The target is adenosylcobinamide kinase from Eubacteriales.

Target sequence: MVLITGGSFQGKQAFAKETFQITEGIADGAAADFDELCRADLIINFEQWIARELREKNHAAVKAGQLAEENPGVVICAAELGCGIVPADAFDRQWRETTGRICCMLAEKSDAVYRVICGIGTKIKGEDKE

Starting minibinder: SFEAFRNALTTFRAIMFELSDDEEAVEALYREMRREAARIEREGPEDAKEAQIDLLRKYIRKLAEISPDSDEELLKELEDLFVKMIRRN

In silico complex, binder last:
């Protein structure tokens, strides 16, 4: 598994496609169902899938654990939600916290973790790290 | 493997916070589970998988005590996930 994190509009998707040579098998967390995520080579907007699960009162953390077992080779792009002003809306606070906890869990399972800032990916976990 | 067990504990922590609003109870429960997990790692034989699974089952039941929306289907789903994580690795 590979996790790619960073703020919105930092170029995570372009970085993922270029670095891992992915041209197909891309699932959009804003629209894809769980079975599509389990088959994907690349998941983009993973935090949007978490938001959809939370709005539906589903157990996003349980499902994320299941995803990691069913699709251990997947590359995941997830936005960092923990930067800036704490949301006033209770749902947005739950979404921010849940996304952070799931990403920590996925990062531990991942062979590599990248943080993308302004289109530049920095490897923060992996075999080639010094 | 101990890596698979540590991954299961981290997964469980995320699930505990999702299923219970009582953050103090979750933190106490996770701390207790980590203490027992460390004992298994220190004292267990190389093939400690059944002890690890028994620990995870024990803490699934304890989580149900602080999770108002847990039901038997969810608890079974958690058990199946953790058993898969431990026995595959």
């Amino acid at each position: 598994m590979v996790l790619i994190t960073g703020g919105s509009f930092q170029g995570k998707q372009a970085f993922a496609k270029e670095t891992f040579q992915i041209t197909e098998g891309i699932a959009d967390g804003a629209a894809a169902d769980f079975d599509e995520l389990c088959r994907a080579d690349l998941i983009i907007n993973f935090e949007q899938w978490i938001a959809r699960e939370l709005r539906e009162k589903n157990h996003a953390a349980v499902k994320a654990g299941q995803l990691a077992e069913e699709n251990p080779g997947v590359v995941i792009c997830a936005a960092e939600l923990g930067c800036g002003i704490v949301p006033a809306d209770a749902f947005d606070r739950q979404w921010r916290e849940t996304t952070g906890r799931i990403c920590c869990m996925l990062a531990e399972k991942s062979d590599a973790v990248y943080r993308v800032i302004c289109g530049i990916g920095t490897k923060i976990k992996g075999e080639d790290k010094e | 493997s101990f890596e698979a067990f540590r991954n299961a504990l981290t997964t469980f922590r995320a699930i505990m916070f999702e299923l219970s609003d009582d953050e103090e109870a979750v933190e106490a429960l996770y701390r207790e589970m980590r203490r027992e997990a460390a004992r298994i790692e220190r004292e267990g034989p190389e093939d400690a998988k059944e002890a690890q699974i028994d620990l995870l089952r024990k803490y699934i039941r304890k989580l149900a005590e602080i999770s108002p929306d847990s039901d038997e289907e969810l608890l079974k789903e958690l058990e199946d996930l953790f058993v898969k994580m431990i026995r595959r690795n």

All structures and binding outcomes here are computational predictions, not measured results.

## Mutant 1: Arg13Phe and Leu74Pro

The binder's Arg13, in helix 1, lies near the like-charged target Arg101, while Leu74, in helix 4, rests against target His59. With Arg13Phe and Leu74Pro, binding drops sharply, per the model, and the starting design remains the incumbent. No reliable bound arrangement emerges. Proline may disrupt helix 4, but the effects of the two changes cannot be separated.

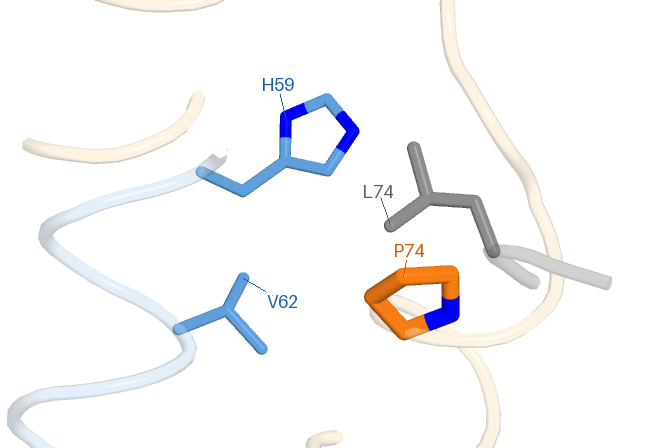
Leu74Pro beside target His59 and Val62, with the old side chain gray, the new one orange and target residues blue. Throughout, dashed lines are the polar contacts of just the one model drawn; the text counts only contacts that most of the models share.

## Mutant 2: Ile15Met

Ile15, in binder helix 1, sits against the target's Ala61 and Val62. Ile15Met gives a large loss of predicted affinity and is set aside. The model cannot place this mutant with confidence. Methionine is also hydrophobic, so the patch probably depends on isoleucine's compact, branched shape.

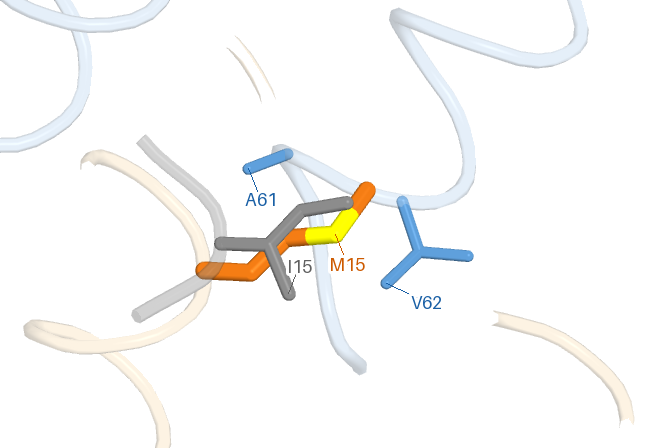
Ile15Met with target Ala61 and Val62.

## Mutant 3: Thr10Asn and Phe17Asp

In helix 1, Thr10 touches target Met105 and Glu108, hydrogen-bonding to the latter, and Phe17 lies against target Arg101. What happens to predicted binding with Thr10Asn and Phe17Asp is that it stays about level, so the incumbent stands. Asn10 only grazes Glu108, while Asp17 maintains contact with Arg101. Binder Thr11 gains a hydrogen bond to target Lys109, and binder Arg88 a salt bridge to target Glu70. Gains and losses may cancel.

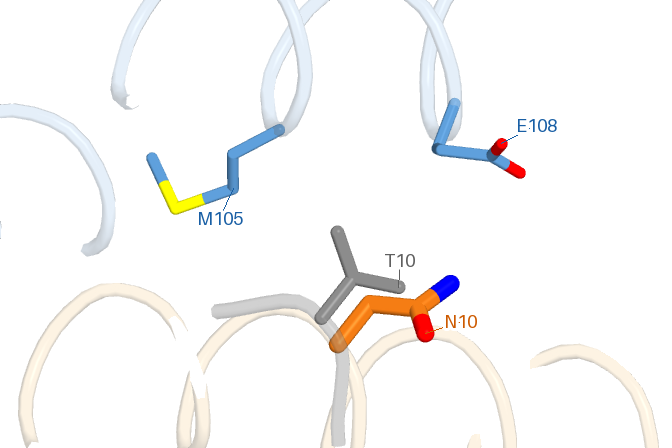
Thr10Asn with target Met105 and Glu108.

## Mutant 4: Asn7Thr

Asn7, early in helix 1, leans on the target's Lys109. With Asn7Thr, binding rises, per the model, and this mutant becomes the incumbent. Thr7 still meets Lys109, while binder Thr10 now reaches target Cys104 and binder Met85 reaches target Gly65. The less polar threonine may let both helices settle more snugly.

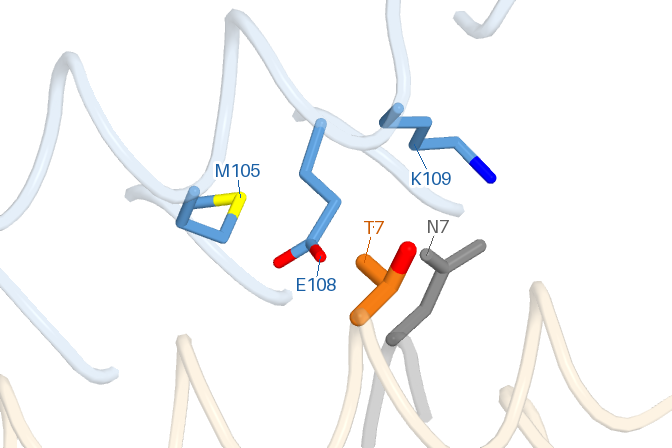
Asn7Thr with target Met105, Glu108 and Lys109.

## Mutant 5: Thr10Arg

The binder's Thr10 now contacts target Cys104, Met105 and Glu108, with its hydrogen bond to Glu108 intact. Thr10Arg brings a steep loss of predicted affinity and is discarded. The model finds no convincing complex. Arginine could in principle pair with Glu108, but it is probably too long and too polar for the space beside Met105.

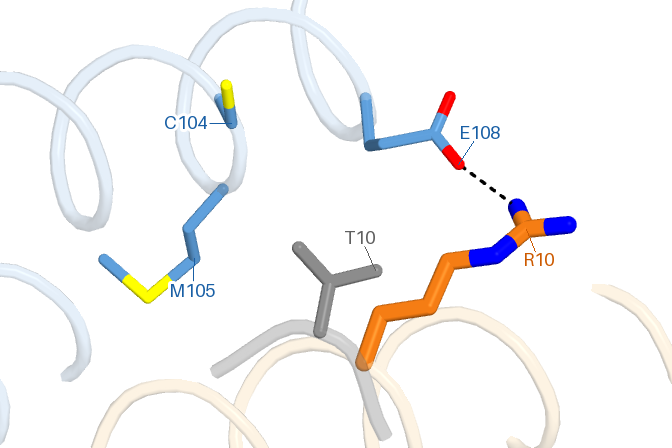
Thr10Arg with target Cys104, Met105 and Glu108.

## Mutant 6: Gly44Tyr

Gly44 sits in a binder loop and has no consistent contact with the target. Predicted binding stays put with Gly44Tyr, and the change is not kept. Tyrosine makes no lasting contact either, which likely explains why so much added bulk matters so little.

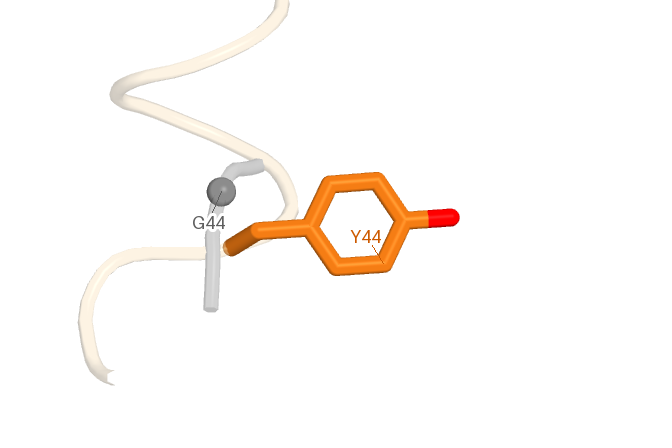
Gly44Tyr, with no target residue near enough to draw.

## Mutant 7: Phe17Met

The ring of Phe17, in helix 1, rests on the target's Arg101. Under Phe17Met, binding falls heavily, per the model, so Phe17 stays. Met17 still touches Arg101, but binder Thr10 loses target Cys104 and binder Met85 loses target Gly65. An aromatic face can attract arginine's positive charge, an interaction that a flexible methionine may replace poorly.

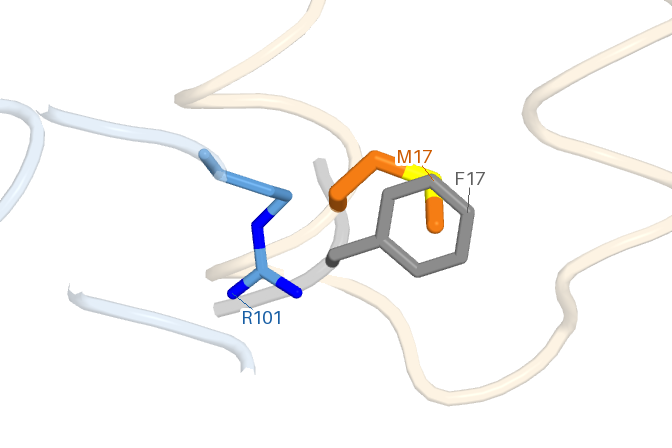
Phe17Met with target Arg101.

## Mutant 8: Phe17Asn

Phe17Asn puts a small, neutral amide in place of the ring against target Arg101. The result is a large predicted loss of affinity, and the incumbent is unchanged. Asn17 reaches Arg101, but binder Ala14 no longer does, and the hydrogen bond from binder Glu77 to target Gln66 disappears. The similarly sized aspartate in mutant 3 may have been tolerated because its charge complements arginine, although it came with a second change.

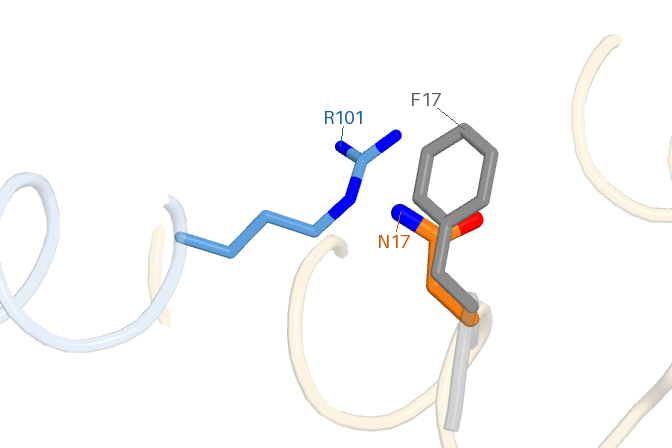
Phe17Asn with target Arg101.

## Mutant 9: Glu18Leu

Glu18, in helix 1, nestles against target His59, Ala60 and Ala61 and hydrogen-bonds to the backbone of both alanines. With Glu18Leu, predicted binding goes far down, and the mutant is dropped. No dependable binding geometry is found. Leucine's side chain cannot accept hydrogen bonds, so the carboxylate's hold on the target backbone appears to be an anchor.

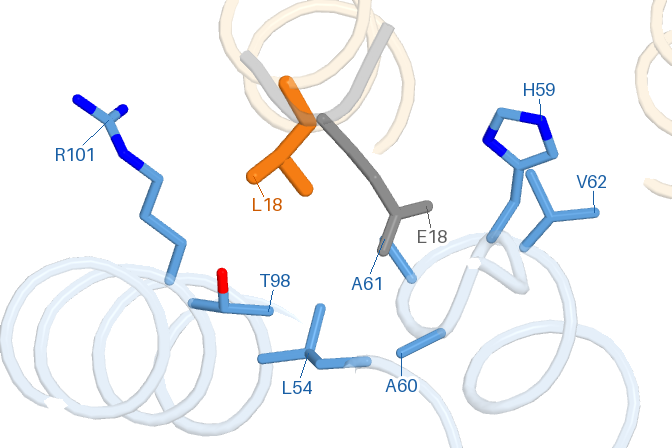
Glu18Leu with nearby target residues, including His59, Ala60 and Ala61.

## Mutant 10: Asn89Trp

Asn89, the binder's last residue, hydrogen-bonds to target Glu69 in the incumbent. Asn89Trp weakens binding greatly, per the model, and is not adopted. Trp89 finds no stable partner, and binder Met85 loses target Gly65, although binder Arg88 gains a salt bridge to Glu69. A bulky aromatic group may unsettle the end of helix 4 at this acidic edge.

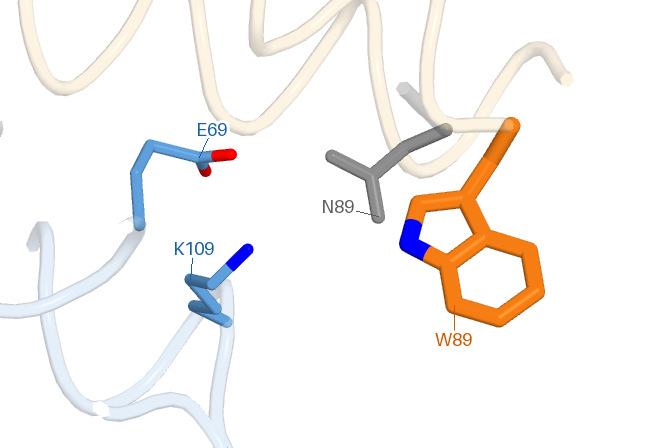
Asn89Trp with target Glu69 and Lys109.

## Mutant 11: Phe17Leu

Phe17Leu swaps the ring lying on target Arg101 for a branched aliphatic side chain. Predicted affinity shows a large loss, and phenylalanine is retained. Leu17 still meets Arg101, but binder Thr10 loses target Cys104 and Met105, along with its hydrogen bond to Glu108. Hydrophobicity alone seems insufficient here: like methionine and asparagine, leucine offers arginine neither an aromatic face nor a negative charge.

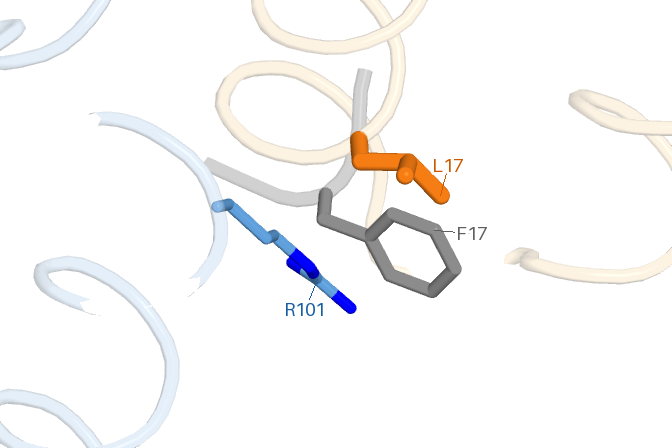
Phe17Leu with target Arg101.

## Mutant 12: Thr10Leu

Thr10 lies against target Cys104, Met105 and Glu108, and hydrogen-bonds to Glu108. With Thr10Leu, predicted binding goes up, making this the incumbent, with Thr7 carried along. Leu10 gives up the hydrogen bond and Cys104 but stays against Met105 and Glu108. Binder Thr7 gains contact with Met105 as Thr11 loses it. A nonpolar fit against the methionine, helped by leucine's preference for helices, plausibly outweighs the lost bond.

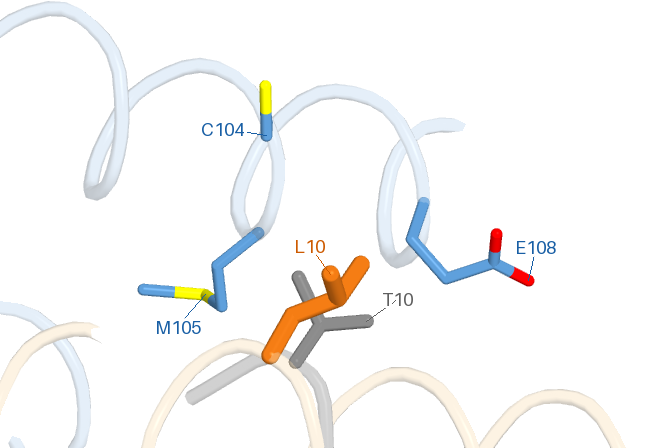
Thr10Leu with target Cys104, Met105 and Glu108.

## Mutant 13: Lys84Arg

Lys84, in helix 4, forms a salt bridge with the target's Glu70. With Lys84Arg, binding holds steady, per the model, and lysine stays. Arg84 makes the same bridge, suggesting that either positive side chain serves.

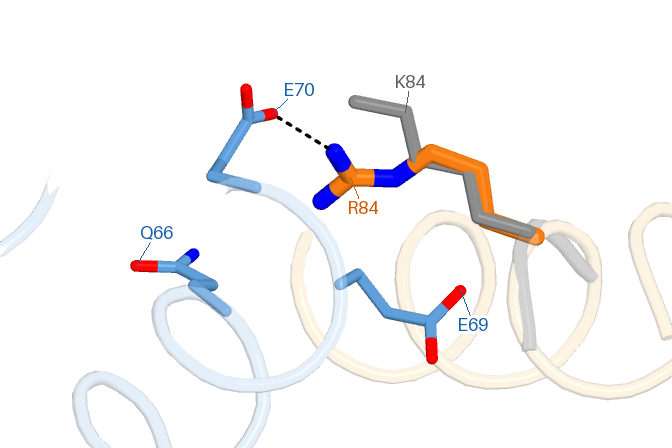
Lys84Arg with target Gln66, Glu69 and Glu70.

## Mutant 14: Leu10Ser and Arg13Lys

In helix 1, Leu10 contacts target Met105 and Glu108, and Arg13 lies close to target Arg101. Leu10Ser with Arg13Lys gives a loss of predicted affinity, and neither is kept. Ser10 touches Met105 and hydrogen-bonds to its backbone but no longer rests on Glu108, while Lys13 just brushes Arg101. Reduced nonpolar contact at position 10 would fit the previous results, though Lys13 may share the responsibility.

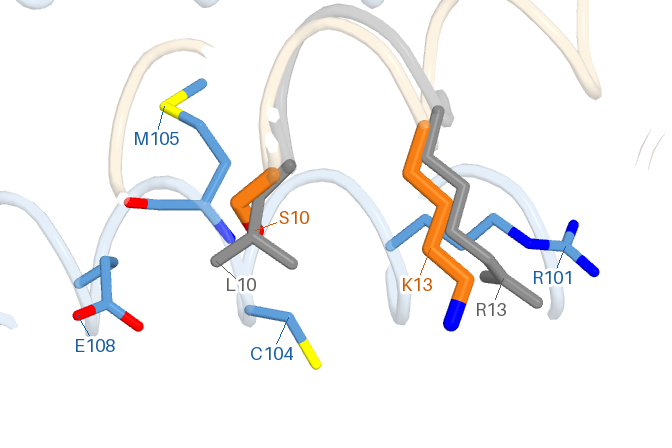
Leu10Ser and Arg13Lys with target Arg101, Cys104, Met105 and Glu108.

## Mutant 15: Leu81Tyr and Met85Ser

On helix 4, Leu81 covers target Gly65 and Gln66, and Met85 covers Gly65 and Glu69. With Leu81Tyr and Met85Ser, predicted binding plunges, so the incumbent continues. The model settles on no trustworthy placement. Glycine leaves a shallow surface where tyrosine may be too bulky and serine too short, but neither change is tested alone.

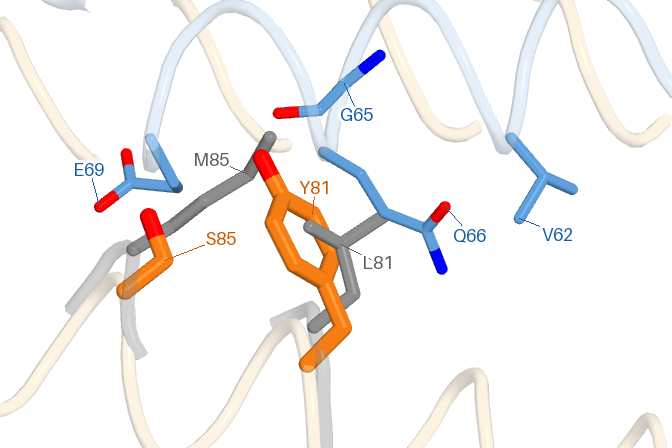
Leu81Tyr and Met85Ser, laid onto the earlier design's pose, with target Val62, Gly65, Gln66 and Glu69.

## Mutant 16: Thr7Glu

Thr7, in helix 1, touches the target's Met105 and Lys109. With Thr7Glu, binding declines steeply, per the model, and threonine stays. Glu7 contacts Lys109 but also comes near the negative target Glu69. Binder Leu10 loses Met105, and binder Arg6 no longer rests on target Glu108. Charge repulsion and a shifted helix probably outweigh any attraction to the lysine.

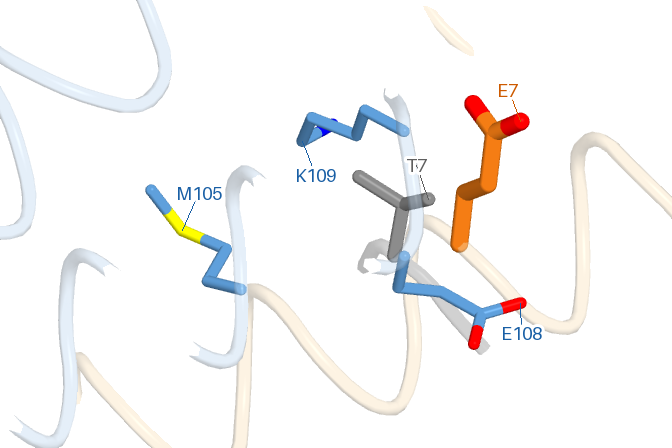
Thr7Glu with target Met105, Glu108 and Lys109.

## Mutant 17: Arg88Asn

Arg88, at the end of helix 4, only skims target Glu69 and Glu70. Arg88Asn leaves predicted affinity roughly at parity and is not carried forward. Asn88 has only glancing contact with Glu69, so this position seems to contribute little.

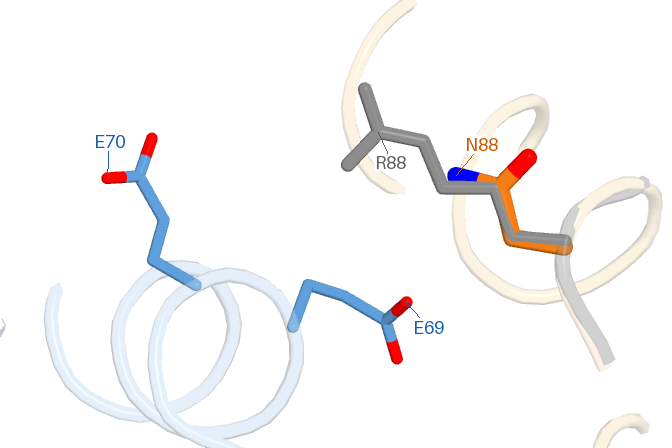
Arg88Asn with target Glu69 and Glu70.

## Mutant 18: Glu3Gln and Leu78Ile

Glu3, in helix 1, sits near the like-charged target Glu108, and Leu78, in helix 4, rests on target Val62. With Glu3Gln and Leu78Ile, predicted binding goes up, and both enter the incumbent. Gln3 hydrogen-bonds to the backbone of Glu108, while Ile78 preserves the Val62 contact. Trading repulsion for a hydrogen bond is a plausible explanation, but isoleucine may also fit better, and neither can be credited alone.

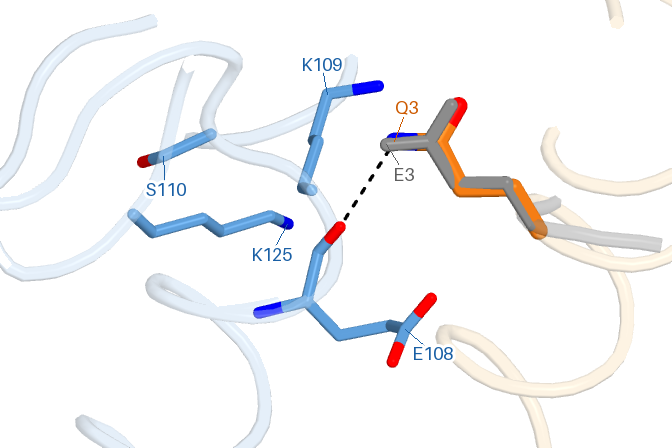
Glu3Gln with target Glu108, Lys109, Ser110 and Lys125.

## What this target wants

The best design is mutant 18, carrying Glu3Gln, Asn7Thr, Thr10Leu and Leu78Ile. Its interface is modelled with confidence, and its predicted binding is far better than that of the start.

Final sequence: SFQAFRTALLTFRAIMFELSDDEEAVEALYREMRREAARIEREGPEDAKEAQIDLLRKYIRKLAEISPDSDEELLKEIEDLFVKMIRRN

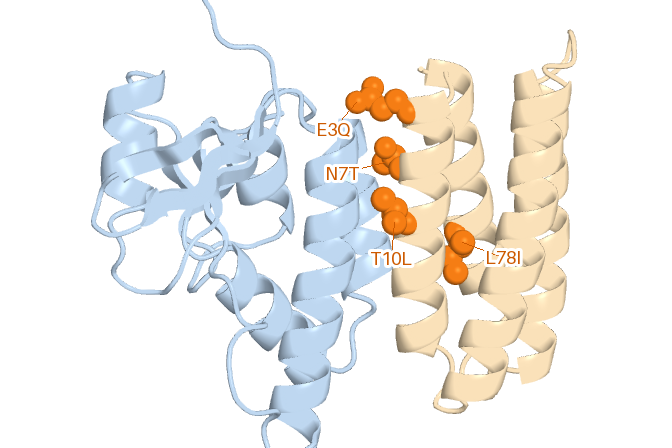
The final complex, with the target pale blue, the binder pale orange and side chains that differ from the start as orange spheres.

Along binder helix 1, the predictions favor a small, uncharged threonine at 7 and a nonpolar leucine at 10, both against target Met105. Beside them, Arg6 forms a salt bridge with target Glu108, and neutral Gln3 bonds to its backbone. Further along, they favor branched Ile15 on target Ala61 and Val62, aromatic Phe17 on Arg101, and the Glu18 carboxylate on the backbone of Ala60 and Ala61. Aspartate at 17 is tolerated in its one paired test.

On helix 4, the favored design lays nonpolar Leu74, Ile78, Leu81 and Met85 along the target stretch from His59 to Glu69, with Glu77 hydrogen-bonding to target Gln66. These preferences are less certain, since none of these positions is changed alone. Binder positions 44, 84 and 88 accept the substitutions tried.

The predictions disfavor glutamate at 7, arginine at 10, methionine at 15, leucine at 18, tryptophan at 89, and methionine, leucine or asparagine at 17. On evidence from paired changes only, they also argue against serine at 10, proline at 74, and tyrosine at 81 with serine at 85.